Biochemist: The target is the MRH domain of autophagy-related protein 27 from Lodderomyces elongisporus: LDCSSKELQQYNLESVKGTYSISNIKSTPPSKTNITWSIGICEPIKDVADCPQNSDVCGITSILIDGKSPVVSEIIGFNSNVQKEYETIAEGDGGIIVKDKAVNWGDSLIDAEIHFICDKNAKENDLKLDKWDGQSVKLSFKSKAACIT

The starting nanobody, numbered sequentially like the target, is: EVQLVESGGGVVQPGGSLRLSCAASGFTISRNYMYWYRQAAGIERELIASINSDGTIYYADSVKGRFTISRDNSENTMYLQMNSLRAEDTGLYYCVKLAPEYESSSVYIYRLHWGQGTLVTVSS

Here is the predicted structure of the unmutated complex.
Amino acid sequence: LDCSSKELQQYNLESVKGTYSISNIKSTPPSKTNITWSIGICEPIKDVADCPQNSDVCGITSILIDGKSPVVSEIIGFNSNVQKEYETIAEGDGGIIVKDKAVNWGDSLIDAEIHFICDKNAKENDLKLDKWDGQSVKLSFKSKAACIT
Amino acid sequence: EVQLVESGGGVVQPGGSLRLSCAASGFTISRNYMYWYRQAAGIERELIASINSDGTIYYADSVKGRFTISRDNSENTMYLQMNSLRAEDTGLYYCVKLAPEYESSSVYIYRLHWGQGTLVTVSS
Repeated sequence: LDCSSKELQQYNLESVKGTYSISNIKSTPPSKTNITWSIGICEPIKDVADCPQNSDVCGITSILIDGKSPVVSEIIGFNSNVQKEYETIAEGDGGIIVKDKAVNWGDSLIDAEIHFICDKNAKENDLKLDKWDGQSVKLSFKSKAACIT
Repeated sequence: EVQLVESGGGVVQPGGSLRLSCAASGFTISRNYMYWYRQAAGIERELIASINSDGTIYYADSVKGRFTISRDNSENTMYLQMNSLRAEDTGLYYCVKLAPEYESSSVYIYRLHWGQGTLVTVSS
């Protein structure tokens, strides 16, 4: 994610430069399934196994088996060069939404939205998974770094 | 176009052995996520063995000690050696691979690709 871009330079995202991940586990009998979404802020994702090189957004789905190594069943990667759309957040203390879209022949394949939400009282810079339905992922990142000035 | 072709199924007596093969084509590989699944009638597909991209091997408890997964990268083929077969091992055996469903310079989508299956019948 290019934090020096025209749309992002008004925020202090360099102060939270790095890789952030969030995991969600659901029951899929006879086992469990983990989905981990990762983002790279101001640099590509680093040190996340199975994420494609130079990814800004990456989703890894694994089958969890008690006492065994996870079995990877899906990899979704958005390269840092993907065309992005930006939308300012009008609610609350503001922020910005970064949108990555994957389309084939005009049809949407996978969409990713990262909501950088200004929170002047944030104690930690945590990534949250708001929605994943197999086609669209919505992630939120509440931070003082998402506030203007 | 990814293609997975299983072979080596057949009818065998309890206690017998079979060797399943999975020939892979339509891609260049040396380090891929590959799996063996099986499905008995009226039951959901069961993951029974896998080999991860780093060579780490997994076996389901139901087959551990009796089945051996291996691969031959020079022939682009994966194997499942099945020993001490039991009636409960009867079913369709699938070769499965994590492979590109969509890939461009900007987006990578890798999902499980399934072969057609090979039938193993252990008659009791």

Structural biologist: All structures and outcomes here come from computation, not from experiment.

Biochemist: Is the binder weaker or stronger with p.Tyr58Glu and p.Tyr102Ala?

Structural biologist: Neither, by prediction. In CDR2, Glu58 loses target Ile65 but reaches Val71 and hydrogen-bonds to the Ser69 backbone. In CDR3, Ala102 trades target Asn104 and Leu109 for Trp105. Gains may offset losses, and the starting nanobody remains the working design.

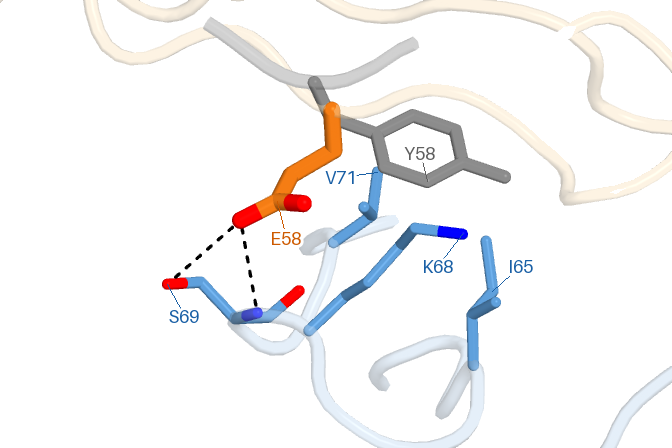
The p.Tyr58Glu swap, old side chain gray and new orange, with target Ile65, Lys68, Ser69 and Val71 in blue. In every panel, a dashed line is a polar contact in that particular model; a bond that most other predictions lack is treated as absent in the text.

Biochemist: Any binding benefit from p.Leu98Phe and p.Tyr110Phe?

Structural biologist: None, they're a predicted liability. In CDR3, Phe98 adds contact with target Glu74, and Phe110 keeps the backbone bond to target Ile75. However, binder Tyr33 loses its hydrogen bond to target Asp50 and its contact with Val72, perhaps displaced by the bulkier Phe98.

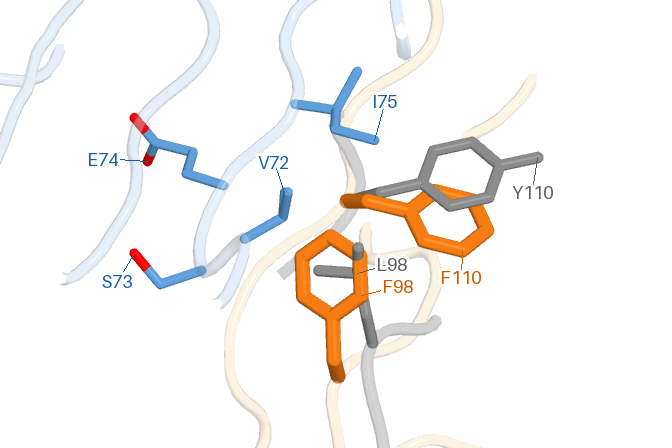
The p.Leu98Phe and p.Tyr110Phe swaps with target Val72 through Ile75.

Biochemist: Is p.Ser53Tyr with p.Leu98Asn an upgrade?

Structural biologist: No, a large predicted downgrade. No reliable binding arrangement emerges, so I can't compare contacts. Binder Ser53 in CDR2 has no steady partner, whereas Leu98 rests against target Val72, Ser73 and Ile75. Polar asparagine may suit that mostly greasy patch poorly.

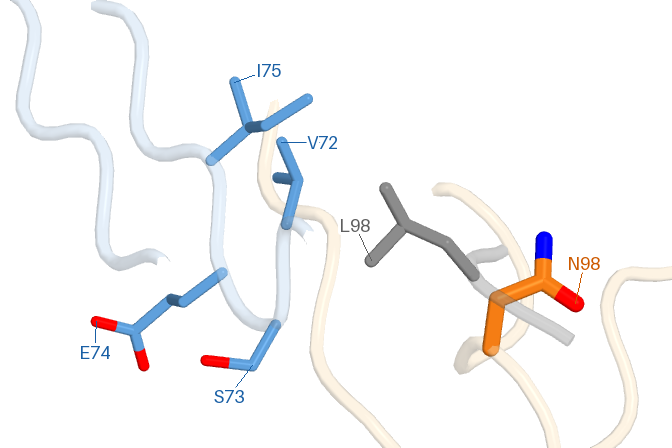
The p.Leu98Asn swap with target Val72 through Ile75.

Biochemist: Weaker or stronger with p.Ser50Trp and p.Leu98Val?

Structural biologist: Weaker, as modelled. In CDR2, Ser50 only grazes target Val71, while Trp50 covers Ile65, Lys68 and Val71. But binder Tyr58 loses target Ile65, and the shorter Val98 reaches only target Ser73. Either loss could outweigh the gain.

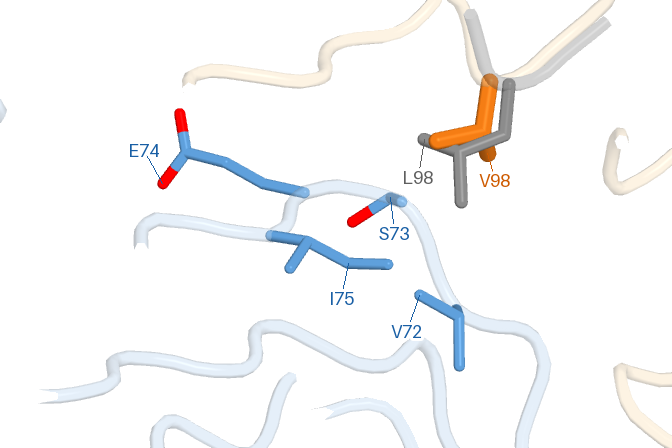
The p.Leu98Val swap with target Val72 through Ile75.

Biochemist: Any benefit from p.Tyr33Leu and p.Ser106Gly?

Structural biologist: None, binding is expected to suffer. In CDR1, Leu33 gives up tyrosine's contacts with target Asp50 and Val72. In CDR3, Gly106 keeps the backbone bond to target Asn79 but, lacking a side chain, loses Asn81 and Val82.

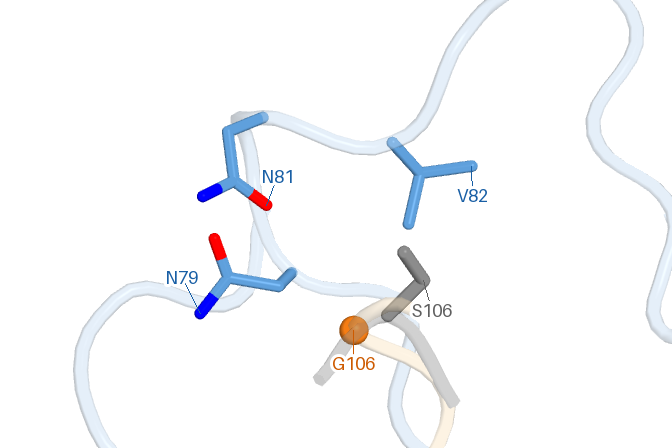
The p.Ser106Gly swap with target Asn79, Asn81 and Val82.

Biochemist: Do p.Leu98Ile and p.Tyr102Phe upgrade the working design?

Structural biologist: No, they're a predicted sideways move. Binder Ile98 keeps leucine's partners and adds target Glu74, while Phe102 still meets target Asn104 and Leu109. Both swaps preserve nonpolar bulk, which may explain the tolerance. Neither is kept.

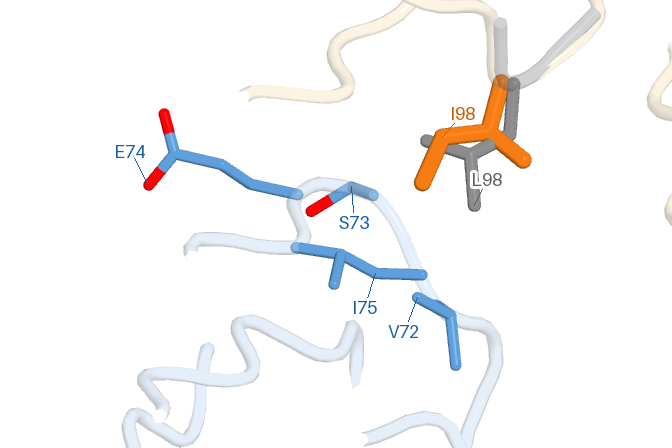
The p.Leu98Ile swap with target Val72 through Ile75.

Biochemist: Weaker or stronger with p.Ser106Tyr and p.Arg111Tyr?

Structural biologist: Stronger, by prediction. Binder Tyr106 keeps the backbone bond to target Asn79 and lies against Asn81 and Val82, giving up serine's hydrogen bond to Asn81. In CDR3, Tyr111 still touches target Glu74, without arginine's salt bridge. Broad rings may repay the lost polar bonds, though this trial can't divide the credit. Both enter the working design.

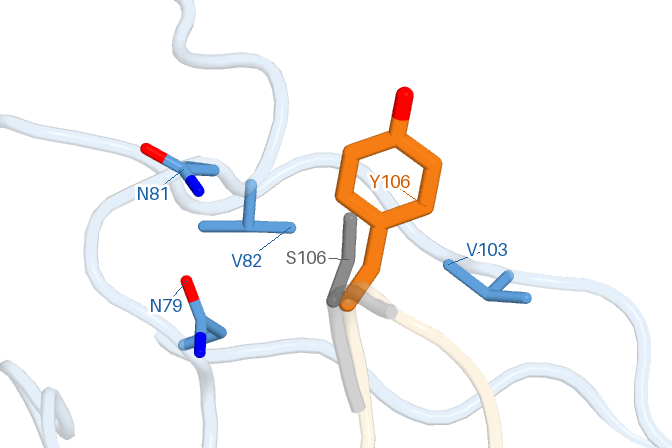
The p.Ser106Tyr swap with target Asn79, Asn81, Val82 and Val103.

Biochemist: Any benefit from p.Tyr58Trp and p.Ile109Asn?

Structural biologist: None, they're a severe predicted liability, and the binder can't be placed with confidence. In the working design, Tyr58 sits against target Ile65, Ser69 and Val71, and CDR3's Ile109 against target Ile110. Tryptophan might crowd the first patch, or asparagine might spoil the hydrophobic pairing at the second.

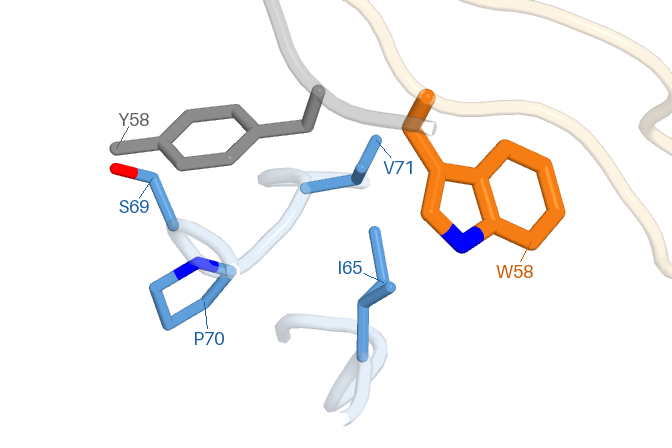
The p.Tyr58Trp swap with target Ile65, Ser69, Pro70 and Val71.

Biochemist: Is p.Ser105Gln with p.Tyr108Glu an upgrade?

Structural biologist: Yes, a predicted upgrade. In CDR3, Gln105 only brushes target Asn79, like serine. Binder Glu108 retains tyrosine's contact with target Pro52 and its backbone bond to Gly77. These unchanged contacts don't explain the gain. Both swaps join the working design.

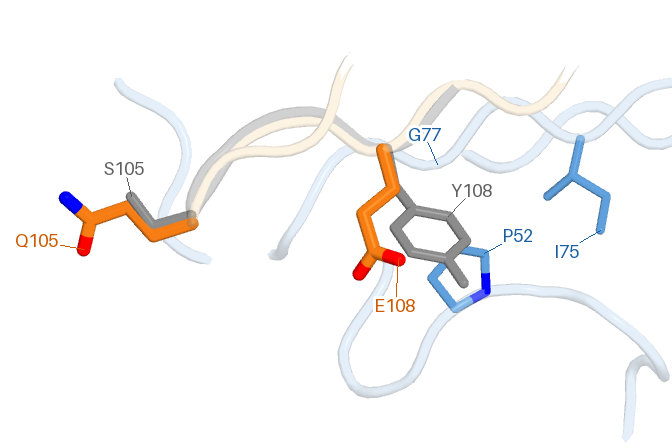
The p.Tyr108Glu and p.Ser105Gln swaps with target Pro52, Ile75 and Gly77.

Biochemist: Weaker or stronger with p.Tyr106Asn and p.Ile109Val?

Structural biologist: Much weaker, as modelled. Binder Asn106 holds on to target Asn79 and Val82 but no longer lies against Asn81. Binder Val109 leaves target Ile110 and meets Ile76 instead. Both side chains shrink, so either may fall short of a surface worth covering.

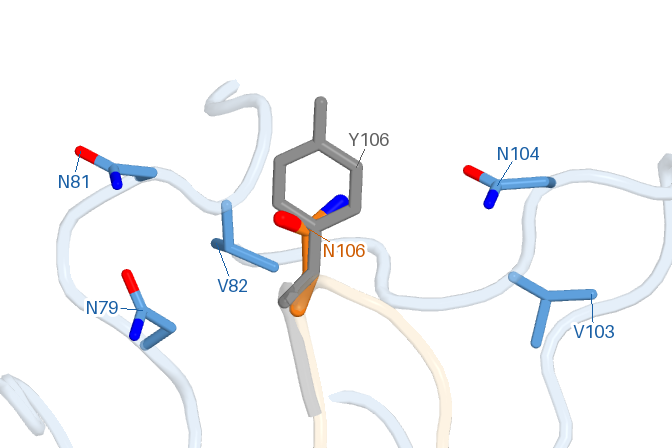
The p.Tyr106Asn swap with target Asn79, Asn81, Val82, Val103 and Asn104.

Biochemist: Any benefit from p.Tyr33Arg and p.Gln105Glu?

Structural biologist: No benefit and no harm, as computed. Binder Arg33 replaces the hydrogen bond to target Asp50 with a salt bridge but loses Val72, possibly an even trade. Binder Glu105 stays at the fringe of target Asn79. The working design is unchanged.

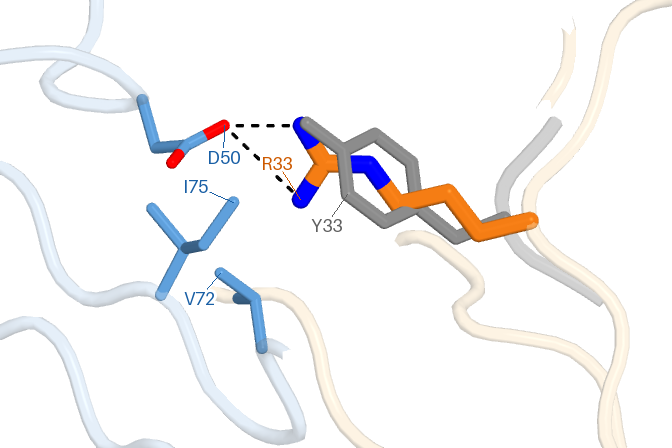
The p.Tyr33Arg swap with target Asp50, Val72 and Ile75.

Biochemist: Is p.Tyr58Asn with p.Leu112Gly an upgrade?

Structural biologist: No, it's a steep predicted downgrade. Binder Asn58 keeps target Val71 but loses Ile65 and Ser69. In CDR3, Leu112 leans on target Ser73, which glycine hardly reaches. Lost packing at either site could be responsible, and glycine may also loosen the loop.

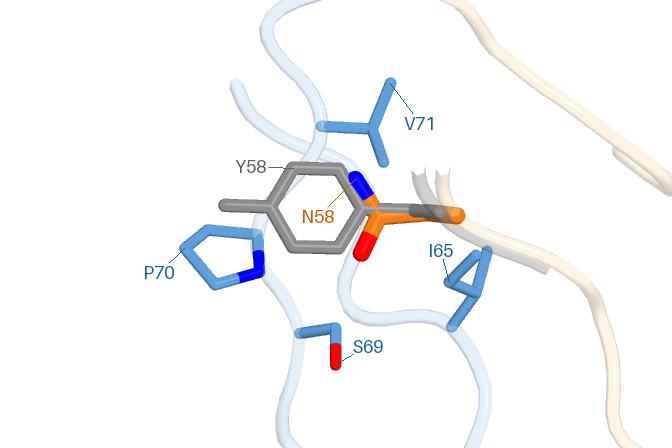
The p.Tyr58Asn swap with target Ile65, Ser69, Pro70 and Val71.

Biochemist: Weaker or stronger with p.Val107Asn and p.Tyr110Phe?

Structural biologist: Far weaker by prediction, with no trustworthy complex to inspect. In the working design, CDR3's Val107 rests on target Phe78, a greasy partner that probably suits asparagine poorly. Binder Tyr110 lies against target Ile75 and bonds to its backbone. Phenylalanine can keep that bond, but both trials containing it lose ground, so the missing hydroxyl may matter too.

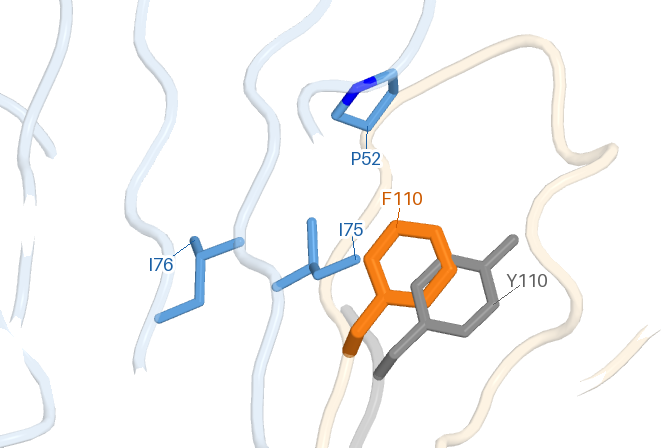
The p.Tyr110Phe swap with target Pro52, Ile75 and Ile76.

Biochemist: Any benefit from p.Tyr106Ser and p.Glu108Ser?

Structural biologist: None, the pair is a modelled liability. Binder Ser106 regains its hydrogen bond to target Asn81 but gives up the ring's packing there. Binder Ser108 keeps glutamate's contacts with target Pro52 and Gly77. That hints that the ring at 106 is worth more than the hydrogen bond, though losing the charge at 108 could also count.

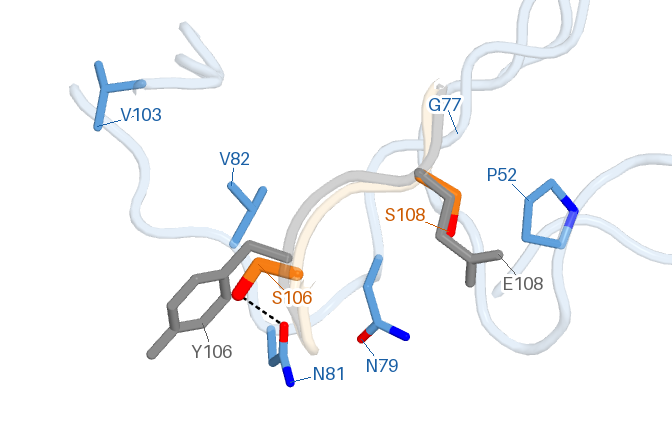
The p.Tyr106Ser and p.Glu108Ser swaps with target Pro52, Gly77, Asn79, Asn81 and Val82.

Biochemist: Do p.Tyr110Lys and p.Leu112Asn upgrade the working design?

Structural biologist: No, they're a large computed downgrade, leaving the binder's placement uncertain. In the working design, Tyr110 covers target Ile75 and Leu112 touches target Ser73. Charged or polar replacements may be costly to bury against that strand.

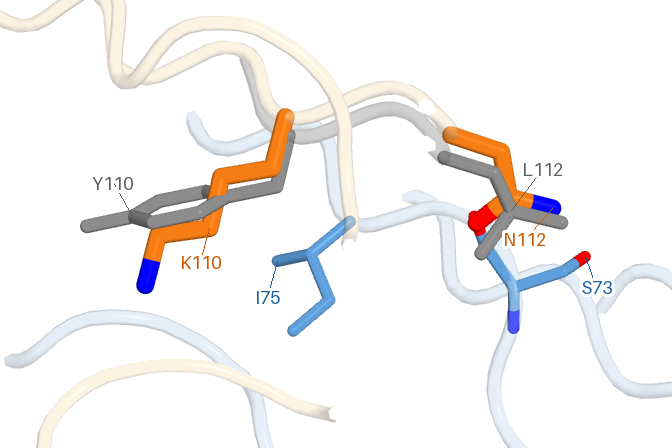
The p.Tyr110Lys and p.Leu112Asn swaps with target Ser73 and Ile75.

Biochemist: Weaker or stronger with p.Gln105Phe and p.Tyr111Gln?

Structural biologist: Neither, by prediction. Binder Phe105 gains contact with target Asn81, while Gln111 stays against target Glu74 and adds a hydrogen bond to it. The extra contacts bring no clear gain, suggesting two tolerant positions. Neither swap is kept.

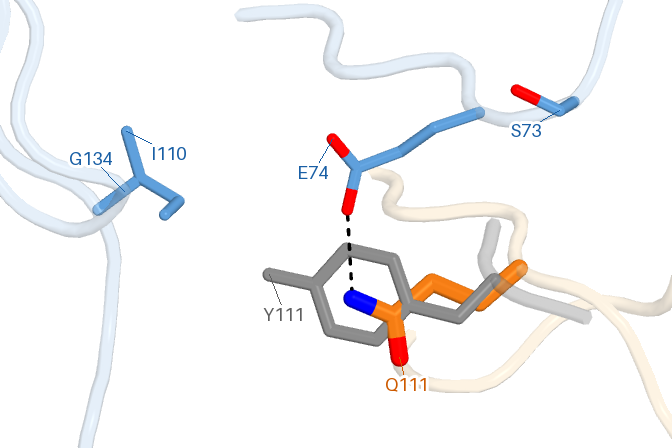
The p.Tyr111Gln swap with target Ser73, Glu74, Ile110 and Gly134.

Biochemist: Which design comes out best overall?

Structural biologist: The one carrying p.Ser105Gln, p.Ser106Tyr, p.Tyr108Glu and p.Arg111Tyr. It is predicted to bind far better than the start, with a confidently modelled interface. Its sequence is: EVQLVESGGGVVQPGGSLRLSCAASGFTISRNYMYWYRQAAGIERELIASINSDGTIYYADSVKGRFTISRDNSENTMYLQMNSLRAEDTGLYYCVKLAPEYESQYVEIYYLHWGQGTLVTVSS

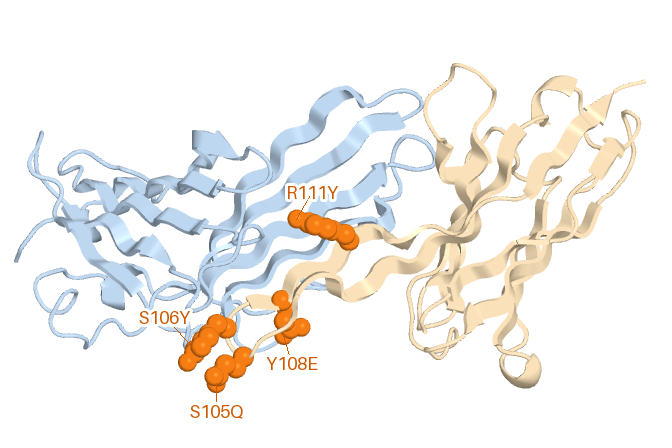
The whole final complex, target pale blue and binder pale orange, with side chains that differ from the start as orange spheres.

Biochemist: So what does this target want from a binder?

Structural biologist: The predictions favor a CDR3 running alongside a target strand, with binder positions 106, 108 and 110 bonded backbone to backbone with target Asn79, Gly77 and Ile75. Since the swaps come in pairs, individual side-chain preferences are inferences. Along that loop, the best design has tyrosine at 106 and 110, glutamate at 108, and hydrophobic Val107, Ile109 and Leu112 facing target Phe78, Ile110 and Ser73. Binder positions 105 and 111 appear more forgiving.

Elsewhere on the binder, the predictions favor leucine or isoleucine at 98, tyrosine or arginine at 33 to engage target Asp50, and Tyr58, with Tyr35 and framework Leu47, around target Val71. They argue against putting asparagine on the hydrophobic contacts, trimming 106 or 112 to glycine, changing the size of 98, or replacing Tyr110.